The target was a bacterial GCN5-related N-acetyltransferase, or possibly one domain of it.

Target sequence: MWADARQTLRRGPAAGRPARPLTRIRETGLTAPMEPSPNHIEWRGAFTNDEVNALHAECFDHRPFDDDWWSQVNRFSLGWVSLRHADALIGFVNVAWDGGVHAFILDTMVSTAFRRRGLAKMLIDEAVAQAKRTGCEWLHVDFDPHLHPFYFEACGFTPTDAGLIPLR

Its binding site combined a helix, a stretch of strand and several loops, and faced two helices of a 73-residue minibinder.

Starting binder: GKEEEKKRQIKNAEKQKKASAEYHENIIARAEKTAGSSPESQAETKEIVKILEEQKAKQKKRYDEEIAEIRAQ

This is the structural model for those sequences.
Amino acid sequence: MWADARQTLRRGPAAGRPARPLTRIRETGLTAPMEPSPNHIEWRGAFTNDEVNALHAECFDHRPFDDDWWSQVNRFSLGWVSLRHADALIGFVNVAWDGGVHAFILDTMVSTAFRRRGLAKMLIDEAVAQAKRTGCEWLHVDFDPHLHPFYFEACGFTPTDAGLIPLR
Amino acid sequence: GKEEEKKRQIKNAEKQKKASAEYHENIIARAEKTAGSSPESQAETKEIVKILEEQKAKQKKRYDEEIAEIRAQ
Repeated sequence: MWADARQTLRRGPAAGRPARPLTRIRETGLTAPMEPSPNHIEWRGAFTNDEVNALHAECFDHRPFDDDWWSQVNRFSLGWVSLRHADALIGFVNVAWDGGVHAFILDTMVSTAFRRRGLAKMLIDEAVAQAKRTGCEWLHVDFDPHLHPFYFEACGFTPTDAGLIPLR
Repeated sequence: GKEEEKKRQIKNAEKQKKASAEYHENIIARAEKTAGSSPESQAETKEIVKILEEQKAKQKKRYDEEIAEIRAQ
């Protein structure tokens, strides 16, 4: 069974959106470790399709596929966040984009062995920061109900009405 | 024909099987290399490796079953 991370698309009229605040970049309250952490995140970091396909199969409990993630995200996404333990890929999130002010969390992945709310939150926090930095006004997500504590409580997404129609 | 398509499918499945094994082996190696010296870090590393070995074995089984199914067509 596929884990479902499909997004509800909310499209506002193009005209009339509120002006974004003029900002200095806010420094987060995150404290760097006293010694180098073996876990590193990178916005739009390099990856191979094999490692993302293997990670996806682990996270969503299916046989690995041979999808061309690199081409897909470079054509259709605002970006992605990679999470590596040393040089091994243990986390990934795809941040899709409408070409405007809406971005969409897809395929949030953390290796089963490293499943900790802190690591998935690191991925989402970076996606939020990068979407905001690039001028997006809304970051969207949808997810199975057991993930309510993570997305609504830990990550701060505001609940809204959403729907999915399976097309398979 | 059909026999050539089966050979192609098996070859692709074998390639993916190898990539999956290498993926898990790489994470295991990195987890062991970065393990701290404390008893707590050592225990955490052992648990991480155990889970990764289980995942590696699970994916190997899926590929072996897929290949067997293709051969049986």

On the target, the helix ran through D50 to E58, a charged loop through D61 to D66, and the strand region through H85 to I90, while A113 and F114 offered a nonpolar patch. Every structure, gain, loss and tie described here was computed rather than measured.

The starting binder served as the first running best. The first design made the replacements I27N and R30L in helix 1, where I27 had rested against target I90 and F114, and R30 had lain along target A86 to A88, forming a salt bridge with D87. The variant's predicted affinity was far lower. It could not be placed reliably, but putting polar asparagine on a nonpolar surface was a plausible cost.

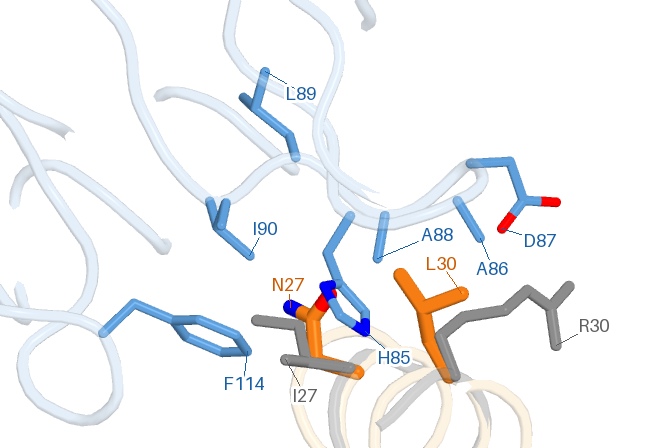
I27N and R30L are overlaid on the earlier pose near target D87, I90 and F114, with old side chains gray, new ones orange and target residues blue. Only one of the repeated predictions is pictured each time, with dashes for its possible hydrogen bonds; the text counts only contacts that most of the models share.

The second design combined Q16H and R62Q. Binder Q16 had only grazed target R63 to D66, whereas R62 had hydrogen-bonded to the backbone of target D61 and H62 and paired with D61's charge. With these replacements, the modelled complex seemed much more loosely bound. No dependable structure emerged; shorter, neutral glutamine may have lost arginine's hold on the loop.

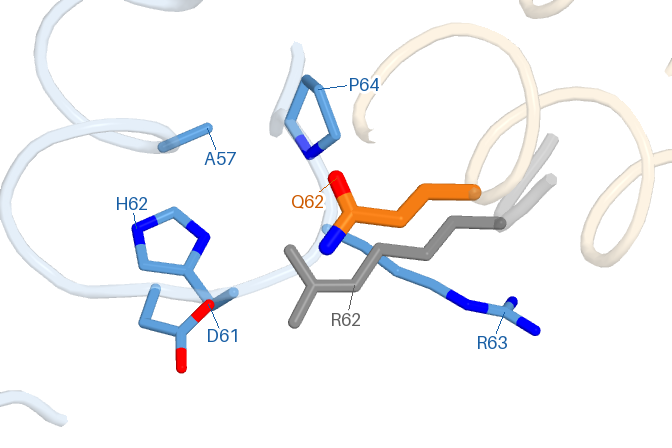
R62Q is shown beside target D61 and H62.

Next came Q16R, at that same glancing contact, and I51Y, where isoleucine had touched target T112 and A113. As I read the prediction, the pair was a large loss for binding. The binder's placement was uncertain, so crowding by the tyrosine remained a guess.

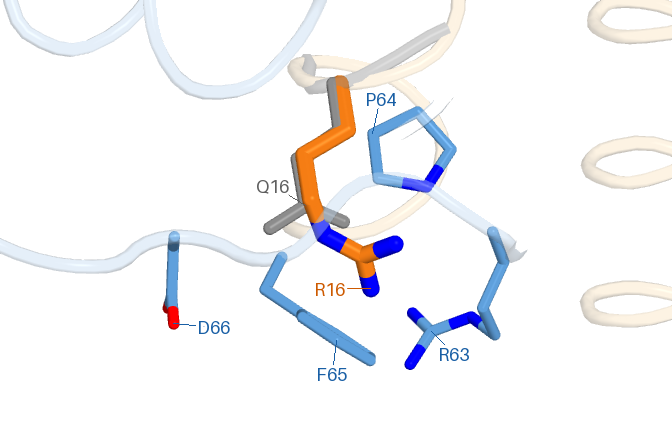
Q16R is overlaid on the earlier pose near target R63 to D66.

The fourth design paired I48L, at a contact with target A113 and F114, with R62M, at the arginine holding target D61. Owing to these replacements, the predicted complex weakened sharply. It had no trustworthy arrangement, though methionine could not have supplied arginine's polar bonds.

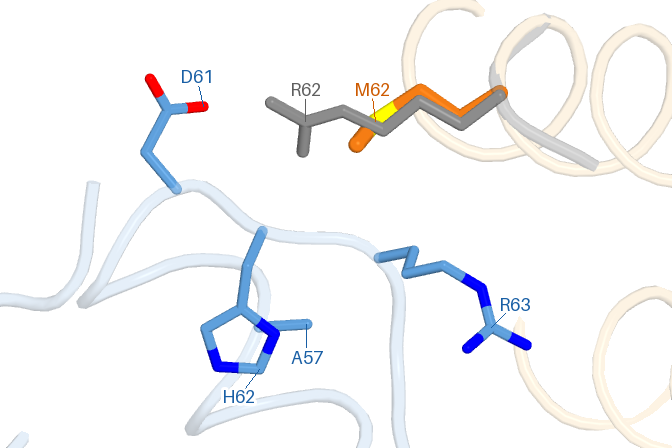
R62M is overlaid on the earlier pose near target D61 and H62.

R30A and I51T shortened the binder side chains that met target D87 and T112, respectively. The sequence containing both was predicted to bind far more tightly and became the running best. Binder A30 now touched target H85, T51 kept target A113, and R62 added a contact with target R63. Smaller residues may have let the helices settle better, despite the lost salt bridge.

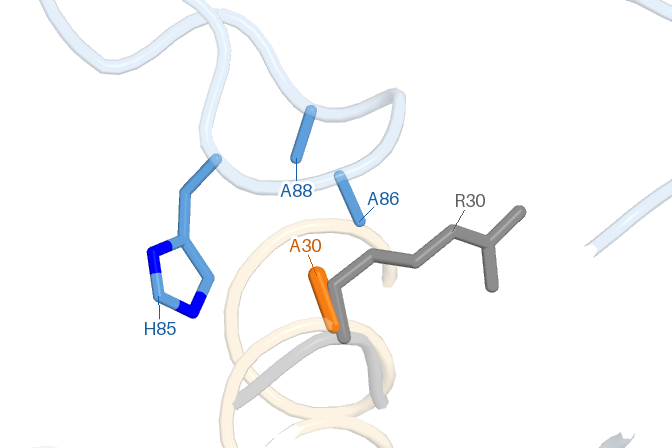
R30A is shown near target H85, A86 and A88, with the old binder overlaid on the new pose.

Y23F removed a single hydroxyl. Binder Y23 had lain against target E51, A54 and L55 and hydrogen-bonded to the backbone of L89. For this replacement, the prediction was looser binding. The binder shifted, bringing F23 against target R75, F76, S77 and W97, which suggested that the hydroxyl helped fix its position.

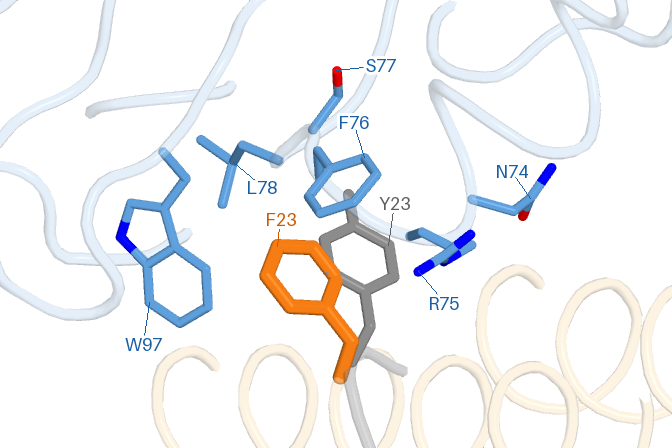
Y23F is shown near target F76 and W97, with the old binder overlaid on the new pose.

E69D shortened a helix 2 residue with no lasting target contact. Seemingly, the computed affinity was about the same, and the replacement was not kept. Aspartate made no steady contact either, the likely reason it mattered so little.

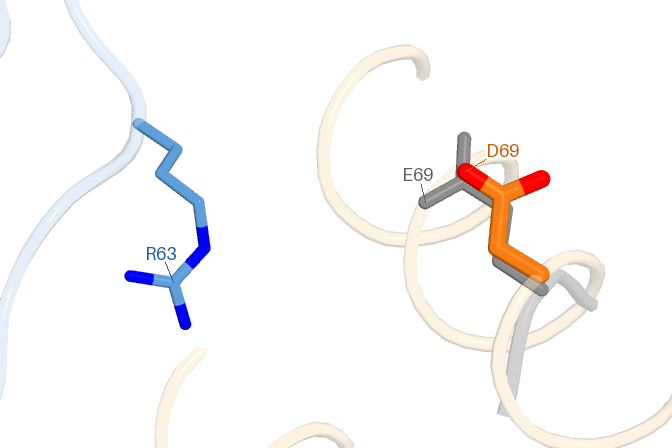
E69D is shown with target R63.

The eighth design introduced A19Y and K58W, where alanine had touched target D50 and lysine had formed a salt bridge with target D61. With both, the modelled complex seemed far more loosely bound. No reliable placement was found; added bulk, the lost charge or both could have been responsible.

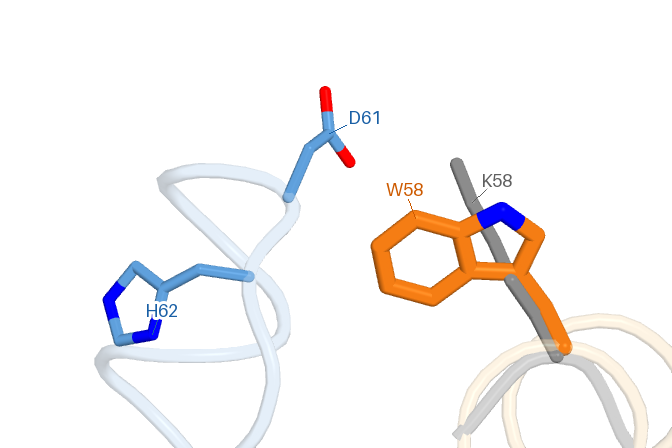
K58W is shown beside target D61 and H62.

Q16R then returned alongside R62Y. Binder Q16 had brushed target P64 to D66, and R62 had engaged target D61 to R63. The way I read it, this was a predicted gain for binding, and both replacements entered the running best. R16 formed a salt bridge with target D66, while Y62 lay against target H62, R63 and P64. The ring's broad surface perhaps compensated for arginine's bonds as glutamine and methionine could not. The result also cast suspicion on I51Y in the third design.

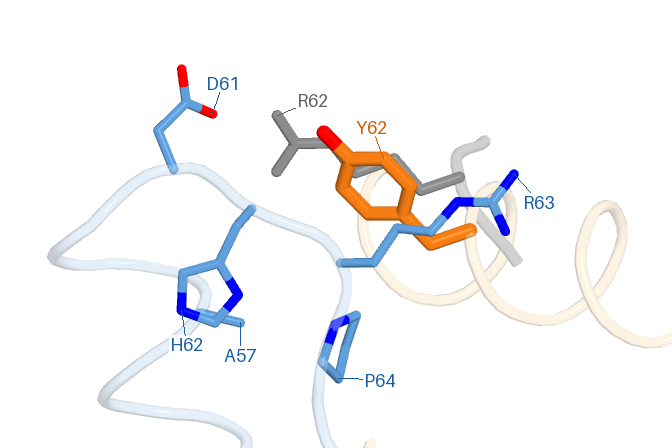
R62Y is shown with target H62, R63 and P64.

Y62H and E65D altered that ring and a binder glutamate paired with target R63. Owing to the two changes, the computed complex weakened greatly. The new histidine touched only the target's H62, aspartate made no lasting contact, and binder R16 lost its salt bridge. Both side chains probably had too little reach.

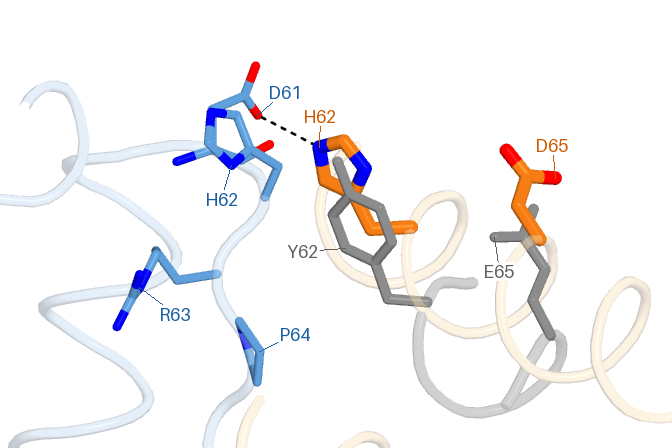
Y62H and E65D are shown beside target D61 to P64.

The next design combined Y23F with Q59M. Binder Y23 and Q59 had hydrogen-bonded to the target backbone at L89 and A54, respectively. This sequence was expected to bind much more loosely. The binder moved again, with F23 at the same alternative patch as before and M59 against target W70 and N74. Losing directional bonds likely let it slide.

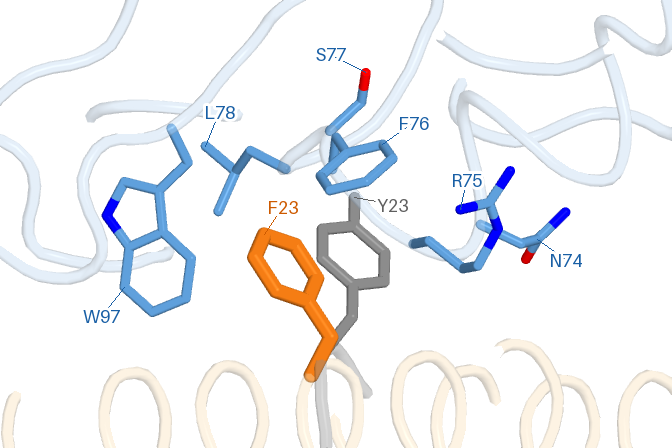
Y23F is shown near target R75, F76 and W97, with the old binder overlaid on the new pose.

A19I changed only the alanine facing target D50. Here the prediction was much looser binding. Although no dependable structure resulted, the outcomes with isoleucine and, earlier, tyrosine suggested little room at this position.

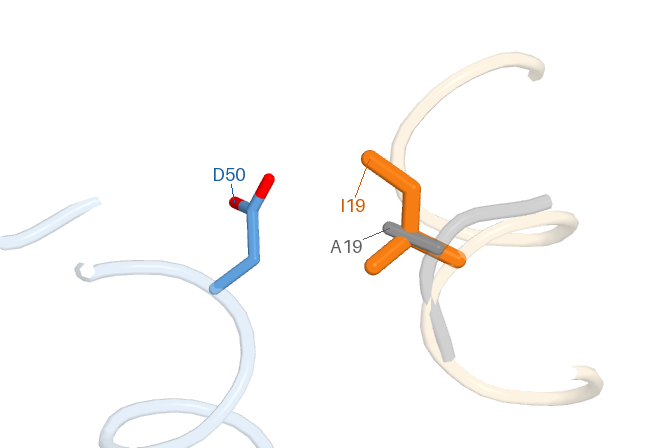
A19I is shown opposite target D50.

Y63V replaced a binder ring resting on target P64. The variant's predicted affinity was higher, making it the running best. Valine kept that contact, while binder R16 traded its salt bridge for a hydrogen bond to target P64's backbone and approached the like-charged target R63. These mixed changes did not clearly explain the gain.

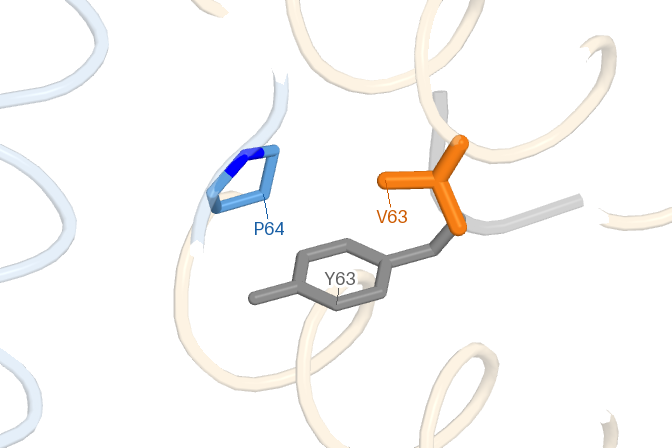
Y63V is shown beside target P64.

Y23L revisited the tyrosine spanning the target's helix and L89. With leucine, the modelled complex seemed far more loosely bound. Contacts with target E51, A54 and L55 survived, but both the packing and the hydrogen bond at L89 disappeared. As with phenylalanine, nonpolar contact alone appeared insufficient.

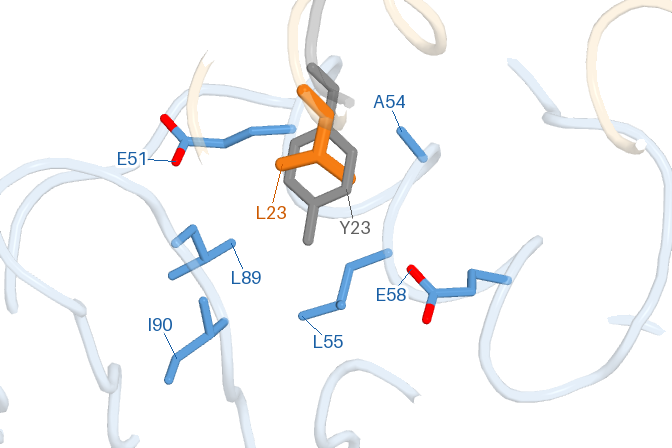
Y23L is shown among target E51, A54, L55 and L89.

K50E reversed the charge of a binder residue with no persistent target partner. I read the prediction as a non-event for binding, and lysine stayed. Glutamate also found no partner, presumably because the position lay outside the interface.

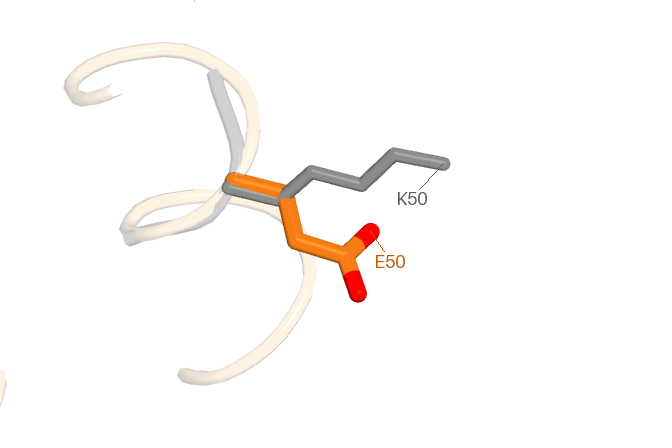
K50E is shown with no target residue close enough to draw.

A31M and L52F enlarged two binder residues: A31 had grazed target H85 and F114, and L52 had touched target A113. Owing to the pair, the predicted complex weakened. M31 pressed against target H85 and F114, and F52 against S111, A113 and F114, but binder H24 lost its hydrogen bond to target E58, and R16 and Y23 each lost some packing. The extra bulk may have disturbed the fit elsewhere.

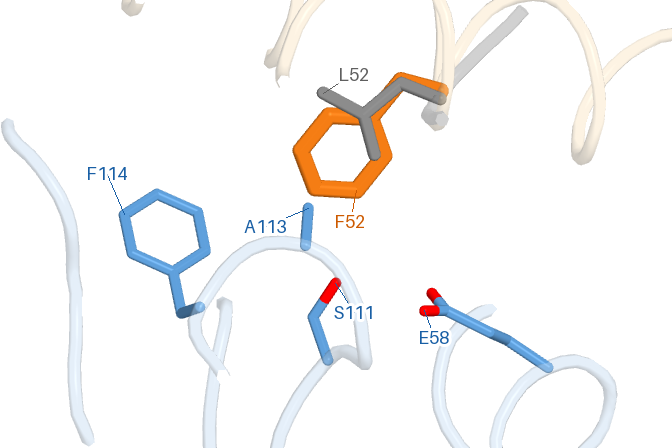
L52F is shown near target S111, A113 and F114.

H24Y and L52A replaced the histidine bonded to target E58 and the leucine on target A113. The sequence containing them was predicted to bind more tightly, and both were kept. Y24 preserved the hydrogen bond, while A52 scarcely reached A113. Less crowding was a possible reason, though the contacts did not settle it.

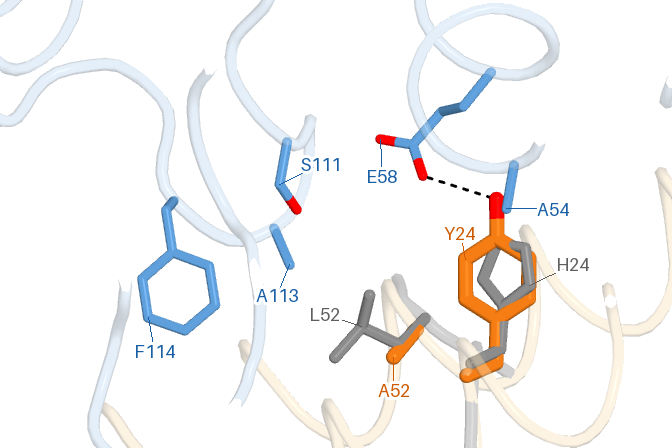
H24Y and L52A are shown near target E58 and A113.

That design was the best overall, with predicted binding far better than the start's. It carried Q16R, H24Y, R30A, I51T, L52A, R62Y and Y63V.

Final binder: GKEEEKKRQIKNAEKRKKASAEYYENIIAAAEKTAGSSPESQAETKEIVKTAEEQKAKQKKYVDEEIAEIRAQ

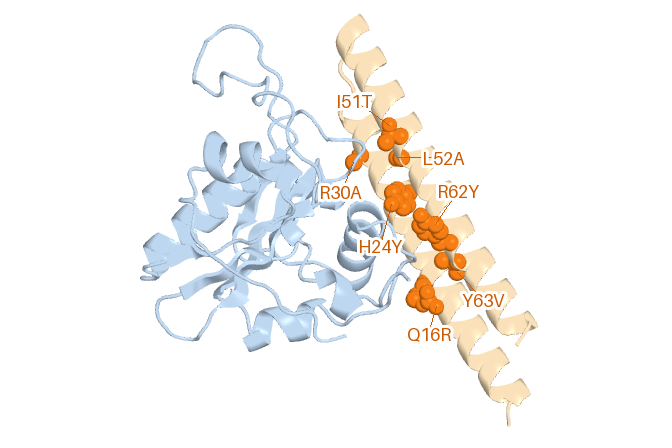
The whole final complex shows the target in pale blue and the binder in pale orange, with side chains that differ from the start as orange spheres.

The predictions most clearly favored tyrosine at binder position 23, reaching the backbone of target L89, small alanine at 19 against target D50, and valine over tyrosine at 63 against target P64. Single replacements supported each of these.

The other preferences rested on paired replacements or modelled contacts. Along the target's charged loop, the favored binder offered arginine at 16, tyrosine at 62, and complementary charges, with K58 meeting target D61 and E66 meeting target R63. It gave target E58 a hydrogen-bond donor at 24 and covered target F114 with isoleucines at 27 and 48, while keeping 30, 51 and 52 small. The predictions disfavored losing the hydroxyl at 23 and enlarging 19, and, less certainly, bulk at 31, 51 or 52, a polar residue at 27, and glutamine, methionine or histidine at 62.